How can a small helical protein grip a surface where hydrophobic side chains lie among charged groups and exposed loop backbone? That is the problem posed by this site on a bacterial 2Fe-2S ferredoxin-type domain-containing protein. Covering nonpolar surface generally helps two proteins associate, but polar groups that lose their water need new partners. Nothing described here comes from measurement: structures and outcomes alike are predictions.

Target sequence: MPVLTVKTDKKNITVENGASIIDVCETEETSILFGCRDGACGACMIRVVENPQHLSTIEEHERDFLETMAAREDERLACQCKVLGDVTIEVSE

Starting binder sequence: SREAYELLERLKILLEKAKKGEFTLKDLEEIAEKIKKYSKIGHRKLTLLINYFRKNPKDYEVAVHEIGYIIEYMEKLIKKNQ

Predicted complex (target, then binder):
Amino acid sequence: MPVLTVKTDKKNITVENGASIIDVCETEETSILFGCRDGACGACMIRVVENPQHLSTIEEHERDFLETMAAREDERLACQCKVLGDVTIEVSE
Amino acid sequence: SREAYELLERLKILLEKAKKGEFTLKDLEEIAEKIKKYSKIGHRKLTLLINYFRKNPKDYEVAVHEIGYIIEYMEKLIKKNQ
């Protein structure tokens, strides 16, 4: 079972393969803020510290929004992410 | 801290300006510069909003929502550090 590590909260969360970060954060308290939940806001911006390939593929809508905000190459919208393997994230700084 | 509360109040004032379409990037940039020493996360959220609005300068609806989220974040941060 994949482990989602949230460095910001110093938490290691064992999750089901394909679990959405939104759903994980409904049962595990984290510092990740969720706003629109549709990938149309930057409230849930995270930095992927390790194993970005273990998050679900960036779809065109998310990519376009990330570009509009001039997001860094290692940043994702957490509300658009599913966990496919061990991965380490933090709230963007 | 006293300055963090002052910055939060400035964000609330800016939210009201955004609702009226009186919003300026300079206002955001000034807050972002000062908030950096209190919250790197808050600074990042403001930077992302500034980048968005620079490309979408008439999208006051998004500005209202994003400033609202940043206010919520800062309120939680200040309360947690009490």
């Amino acid at each position: 079972m994949p482990v989602l590590t949230v460095k910001t909260d110093k938490k290691n969360i064992t999750v089901e393969n394909g679990a959405s970060i939104i759903d994980v954060c409904e049962t595990e308290e984290t510092s990740i803020l969720f706003g629109c939940r549709d990938g149309a806001c930057g409230a849930c911006m995270i930095r992927v510290v390790e194993n970005p390939q273990h998050l679900s593929t960036i779809e065109e809508h998310e990519r376009d929004f990330l570009e509009t905000m001039a997001a860094r190459e290692d940043e994702r919208l957490a509300c658009q992410c599913k966990v496919l393997g061990d991965v380490t994230i933090e709230v963007s700084e | 801290s006293r300055e963090a509360y002052e910055l939060l109040e400035r964000l609330k004032i800016l939210l009201e300006k955004a609702k009226k379409g009186e919003f300026t990037l300079k206002d955001l940039e000034e807050i972002a510069e000062k908030i950096k020493k209190y919250s790197k996360i808050g600074h990042r959220k403001l930077t992302l909003l500034i980048n968005y609005f620079r490309k979408n300068p008439k999208d006051y609806e998004v500005a209202v929502h994003e400033i609202g989220y940043i206010i919520e974040y800062m309120e939680k941060l200040i309360k947690k550090n009490q």

The starting binder presents two helices. Its third helix lies across the target's helix around Met69, the following loop and the strand at Val91, while its fourth meets the target's cysteine-bearing loop from Gly35 to Ala43. Each variant is made from and compared with the reference, the best design so far, which is initially the starting binder.

## Arg44 to Lys

Can one positive side chain stand in for another at binder position 44?

Arg44 to Lys brings a large predicted loss. From the third helix, the arginine forms a salt bridge with the target's Glu75 and rests against its Ser92, Glu93 and like-charged Arg72. With lysine, the binder cannot be placed reliably. Charge alone seems insufficient, and arginine's reach and flat, hydrogen-bonding guanidinium group may both matter.

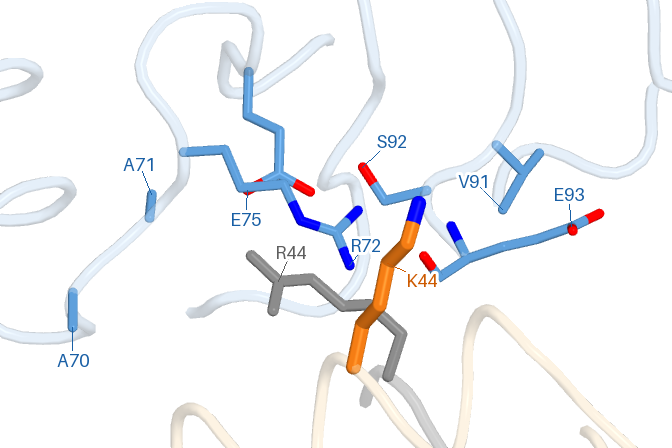
Arg44 to Lys, with the variant overlaid on the reference pose, showing the old side chain in gray, the new in orange and target residues including Arg72, Glu75 and Glu93 in blue. These views use one predicted model apiece and draw its polar contacts as dashes; the text goes by what most predictions agree on, which may be fewer bonds.

## Ile41 to Leu

What happens when the binder's Ile41 becomes its isomer, leucine?

The variant is a much poorer predicted binder. Ile41, in the third helix, makes a hydrophobic contact with Val91 on a target strand, whereas the leucine variant finds no dependable docking position. Since the side chains are equal in size, the position of the branch probably affects the fit.

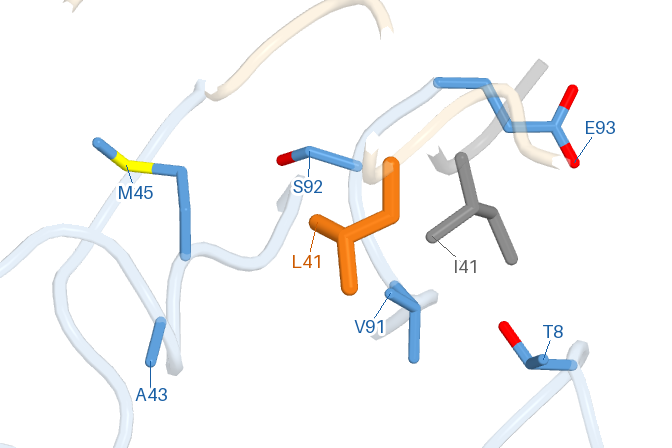
Ile41 to Leu, with the variant overlaid on the reference pose near target Met45, Val91 and Glu93.

## Lys40 to His

How does histidine fare in place of the binder's Lys40?

Lys40 to His is strongly disfavored by the calculation. This third-helix lysine lies against the target's Glu93, and after the edit the arrangement of the complex is uncertain. Histidine is shorter and mostly uncharged, so it plausibly suits an acidic neighbor less well.

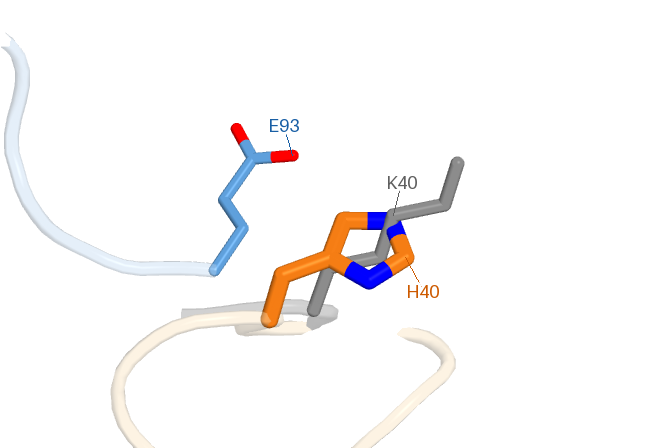
Lys40 to His beside target Glu93, with the variant superimposed on the reference pose.

## Leu48 to Met

Does it matter which hydrophobic residue fills binder position 48?

Leu48 to Met is predicted to be very damaging. Leucine projects from the third helix onto the target's Met45 and Met69, but the variant yields no trustworthy pose. A compact, branched side chain may support those flexible methionines better than another flexible chain does.

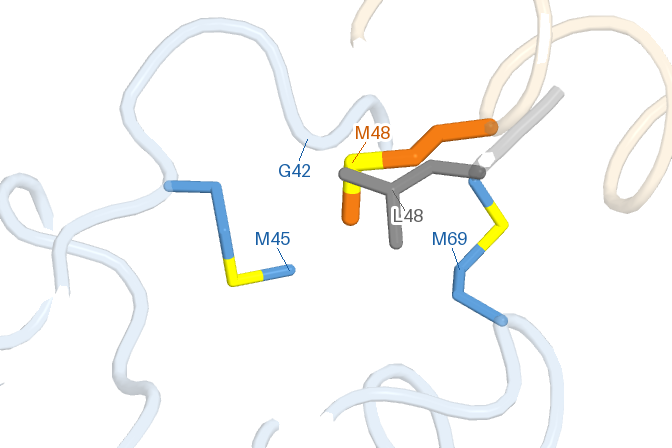
Leu48 to Met with target Gly42, Met45 and Met69.

## Thr47 to Glu

What does a negative charge do at binder position 47?

Thr47 to Glu gives a predicted gain and is carried forward in the new reference. The threonine, in the third helix, has no consistent target contact, while glutamate just reaches the target's Arg72. Its charge may ease the repulsion between that arginine and the binder's Arg44, and glutamate also suits a helix better than threonine. With so light a contact, the explanation is tentative.

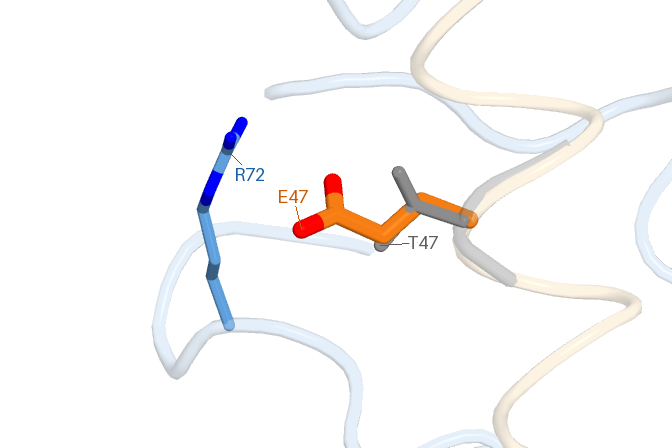
Thr47 to Glu beside target Arg72.

## Arg44 to Pro

What follows if proline replaces the binder's Arg44?

The edit is computed to be highly unfavorable. Proline cannot reproduce the salt bridge to target Glu75 or the arginine's reach toward target Arg72, Ser92 and Glu93, and no reliable complex emerges. It may also distort the third helix, although the lysine result suggests that losing arginine is costly in itself.

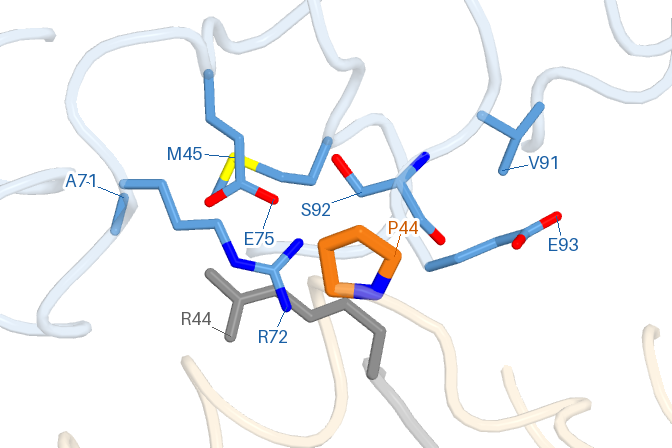
Arg44 to Pro, with the variant overlaid on the reference pose near target Arg72, Glu75, Ser92 and Glu93.

## Lys45 to Tyr

Can an aromatic residue take over from the binder's Lys45?

Lys45 to Tyr makes a far poorer predicted binder. The lysine, on the third helix, donates a hydrogen bond to the backbone of target Ala43. With tyrosine, the binder's placement is unresolved. Tyrosine can donate hydrogen bonds too, but its rigid ring may be unable to approach this loop as a slender lysine does.

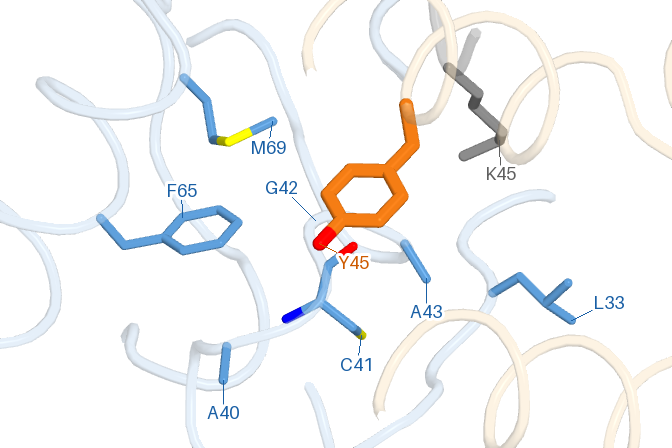
Lys45 to Tyr with target residues including Cys41, Gly42 and Ala43.

## Tyr69 to Leu

How does leucine compare with tyrosine at binder position 69?

Tyr69 to Leu is predicted to be tolerated, with essentially no change, and the reference keeps tyrosine. From the fourth helix, the ring covers the target's Leu33, Gly35, Cys41 and Ala43 and hydrogen bonds to its Cys36 backbone. Leucine only grazes target Leu33, Phe34, Gly35 and Ala43. Meanwhile the binder's His65 gains contact with target Gly35 and Cys41, which may compensate.

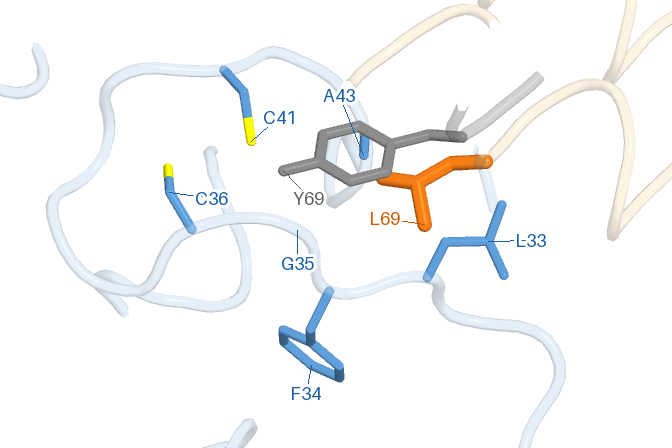
Tyr69 to Leu with target Leu33 through Cys36, Cys41 and Ala43.

## Asn51 to Phe

What is the effect of a nonpolar ring at binder position 51?

Asn51 to Phe causes a large predicted loss. The third-helix asparagine touches the target's Met69 and Ala70 and hydrogen bonds to the backbone of that methionine. Phenylalanine keeps both neighbors but loses the bond, a likely cause of the decline. A new hydrogen bond from binder Glu66 to the target's Ala43 backbone and contact between binder Tyr73 and target Leu33 do not make up the difference.

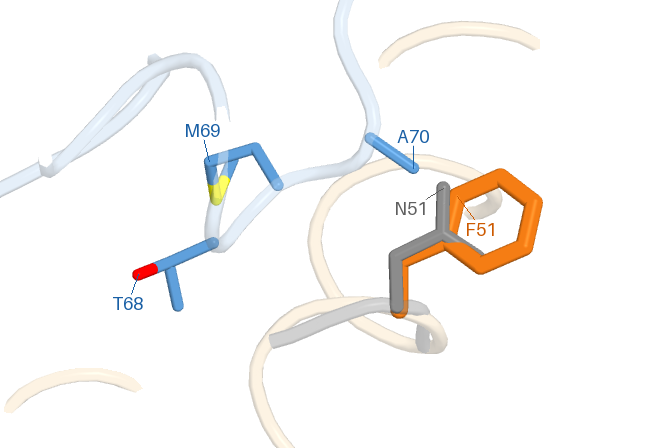
Asn51 to Phe with target Thr68, Met69 and Ala70.

## Glu66 to Met

Does binder position 66 need an acidic side chain?

Glu66 to Met is computed to be about neutral and is not carried forward. In the fourth helix, glutamate contacts target Cys41 and hydrogen bonds to the backbone of target Gly42. Methionine instead lies along both residues and target Ala43. The binder's Tyr69 loses its bond to the target's Cys36 backbone but meets target Phe34, and binder Tyr73 reaches target Leu33. Added packing may balance the lost hydrogen bonds.

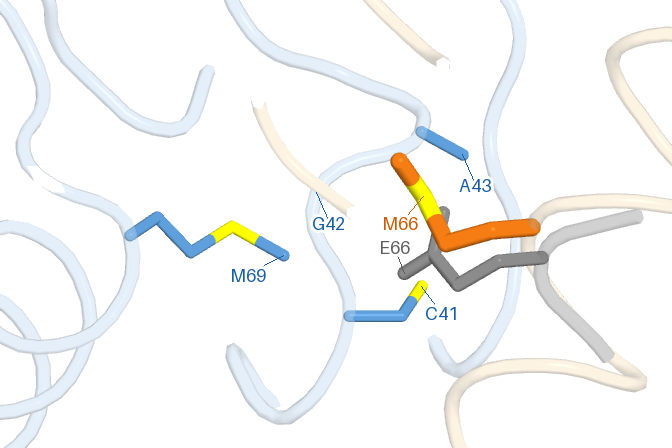
Glu66 to Met with target Cys41, Gly42, Ala43 and Met69.

## Asn51 to His

How does a polar ring behave at binder position 51?

The calculation strongly disfavors Asn51 to His. Like phenylalanine, histidine stays against target Met69 and Ala70 without making asparagine's backbone hydrogen bond. Together, the two variants suggest that this position needs a small polar group in just the geometry that the amide provides.

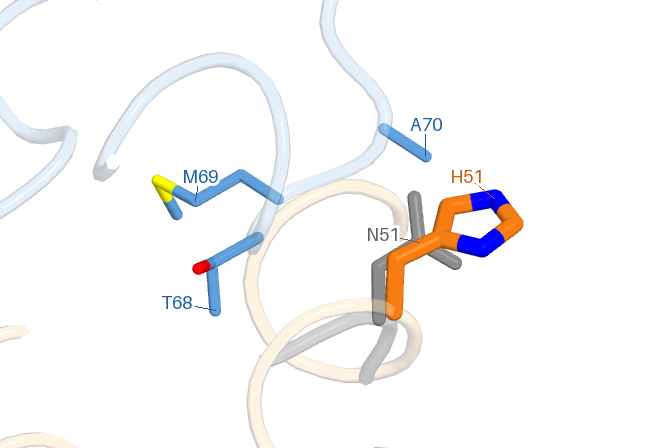
Asn51 to His beside target Thr68, Met69 and Ala70.

## Tyr69 to Glu

What if the binder's Tyr69 becomes glutamate?

Tyr69 to Glu is predicted to be severely damaging. Where tyrosine covers the target loop around Gly35 and Cys41 and bonds to its Cys36 backbone, glutamate leaves the binder without a well-defined pose. Because leucine is tolerated here, the likelier problem is a charge against a largely nonpolar patch, rather than removal of the ring.

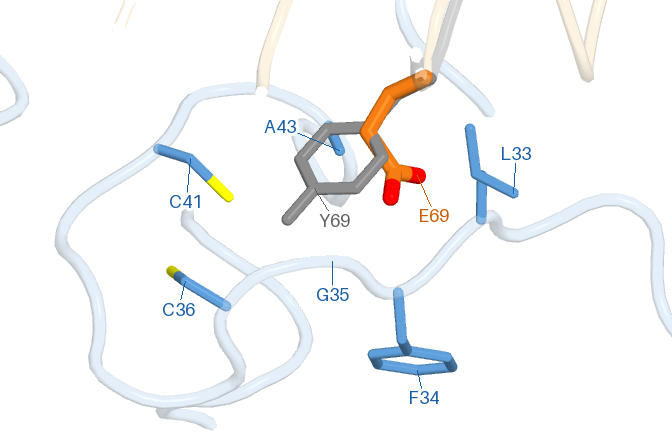
Tyr69 to Glu, with the variant overlaid on the reference pose near target Leu33, Gly35, Cys36 and Cys41.

## Glu72 to Phe

How does phenylalanine do in place of the binder's Glu72?

Glu72 to Phe produces a large predicted loss. The fourth-helix glutamate only brushes target Leu33. A ring might seem a natural partner for that leucine, but the binder adopts a different pose in which phenylalanine has no consistent target contact. The contacts do not explain why it moves.

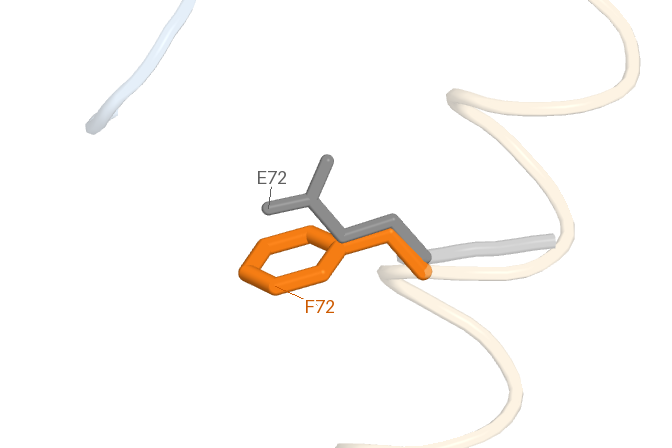
Glu72 to Phe, with the reference binder overlaid on the new pose and no target residue near enough to draw.

## Ile41 to Leu alongside Glu47

Does Ile41 to Leu behave differently now that the binder carries Glu47?

It is again computed to be highly unfavorable. The pose shifts, and position 41 leaves target Val91 for target Glu29 and Thr30. Binder Lys40 parts from target Glu93, binder Leu48 from target Met45, and binder Lys45 loses its bond to the target's Ala43 backbone. Isoleucine's shape thus appears to help align the third helix.

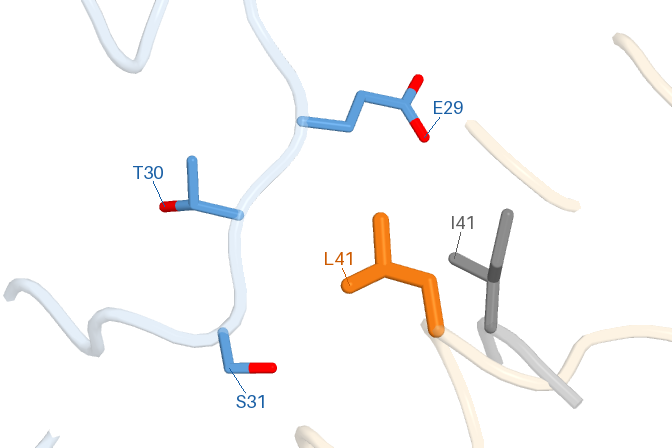
Ile41 to Leu, with the reference binder overlaid on the new pose near target Glu29, Thr30 and Ser31.

## Phe23 to Leu

What comes of changing Phe23 to Leu in a binder loop?

This variant is a better predicted binder and becomes the reference, carrying Leu23 along with Glu47. Neither side chain at position 23 keeps contact with the target, so the interface offers no explanation. An effect on the binder's own fold is possible.

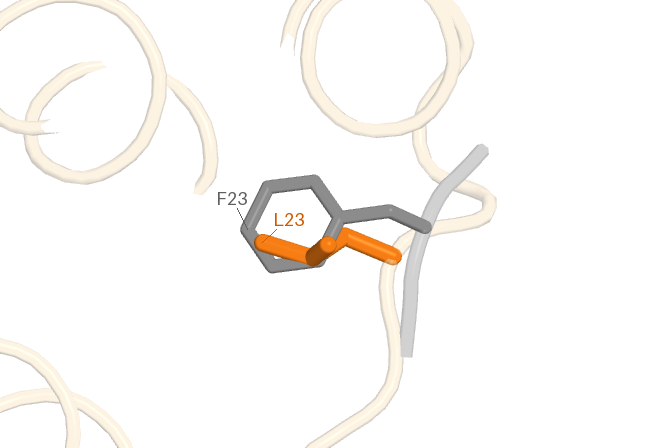
Phe23 to Leu, with no target residue close enough to be shown.

## Ile41 to His

Can histidine serve at binder position 41?

Ile41 to His leads to a large predicted loss. Isoleucine sits against target Val91 and Glu93, whereas histidine meets target Glu29 in a shifted pose. The binder's Lys45 and Lys55 lose their hydrogen bonds to the target backbone at Ala43 and Glu67, and binder Tyr52 leaves target Phe65. As with leucine, a changed shape here seems to unsettle the helix well beyond the edit.

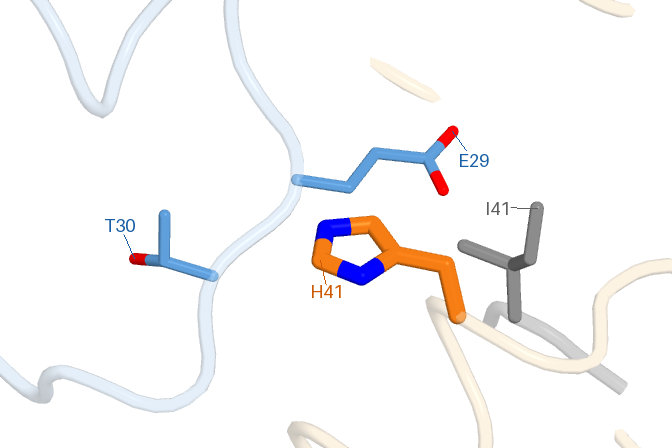
Ile41 to His, with the reference binder overlaid on the new pose near target Glu29 and Thr30.

## Lys76 to Arg

Are lysine and arginine interchangeable at binder position 76?

Lys76 to Arg is favored by the calculation and is kept. The fourth-helix lysine only skims target Leu33, while arginine settles against it. Since the charge is unchanged, the predicted gain probably comes from arginine's longer reach and broader surface.

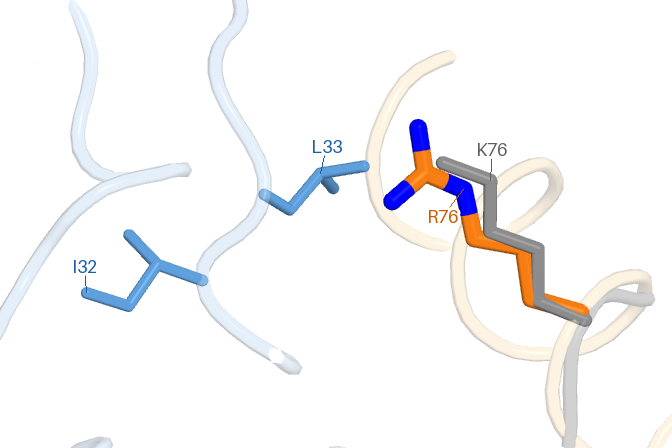
Lys76 to Arg with target Ile32 and Leu33.

## The resulting design

The best design overall combines Thr47 to Glu, Phe23 to Leu and Lys76 to Arg. It is a far better predicted binder than the start, and its interface is modelled with confidence.

Final binder sequence: SREAYELLERLKILLEKAKKGELTLKDLEEIAEKIKKYSKIGHRKLELLINYFRKNPKDYEVAVHEIGYIIEYMERLIKKNQ

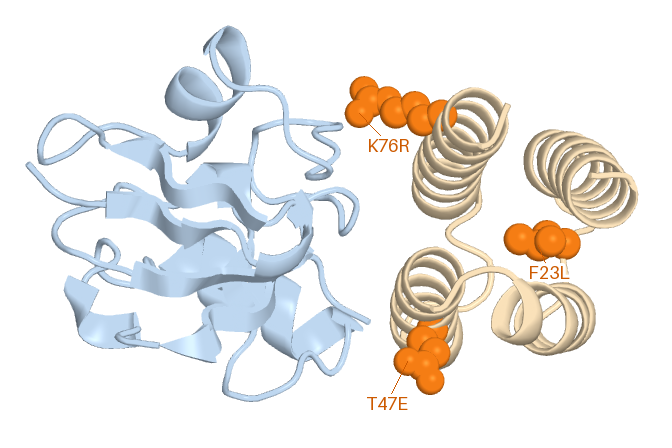
The whole final complex, with the target pale blue, the binder pale orange and side chains that differ from the start as orange spheres.

## What does this target want from a binder?

The predictions favor a closely fitted third helix. It carries isoleucine at 41 against target Val91, leucine at 48 against target Met45 and Met69, arginine at 44 for target Glu75, and lysine at 40 beside target Glu93. Binder Lys45 and Asn51 supply hydrogen bonds to the target backbone. Binder Tyr52 and Lys55 also contact the target's helix, though no variant tests them.

The fourth helix appears more accommodating. Binder position 66 accepts glutamate or methionine, position 69 accepts tyrosine or leucine, and arginine is preferred to lysine at 76, against target Leu33. Elsewhere in the binder, the calculation favors glutamate at 47, near target Arg72, and leucine at 23, away from the interface.

The predictions argue against the rings tried at binder positions 40, 41, 45, 51 and 72, proline at 44 and glutamate at 69. They also discourage seemingly conservative swaps at 41, 44 and 48, where matching the charge or hydrophobicity appears insufficient without matching the shape.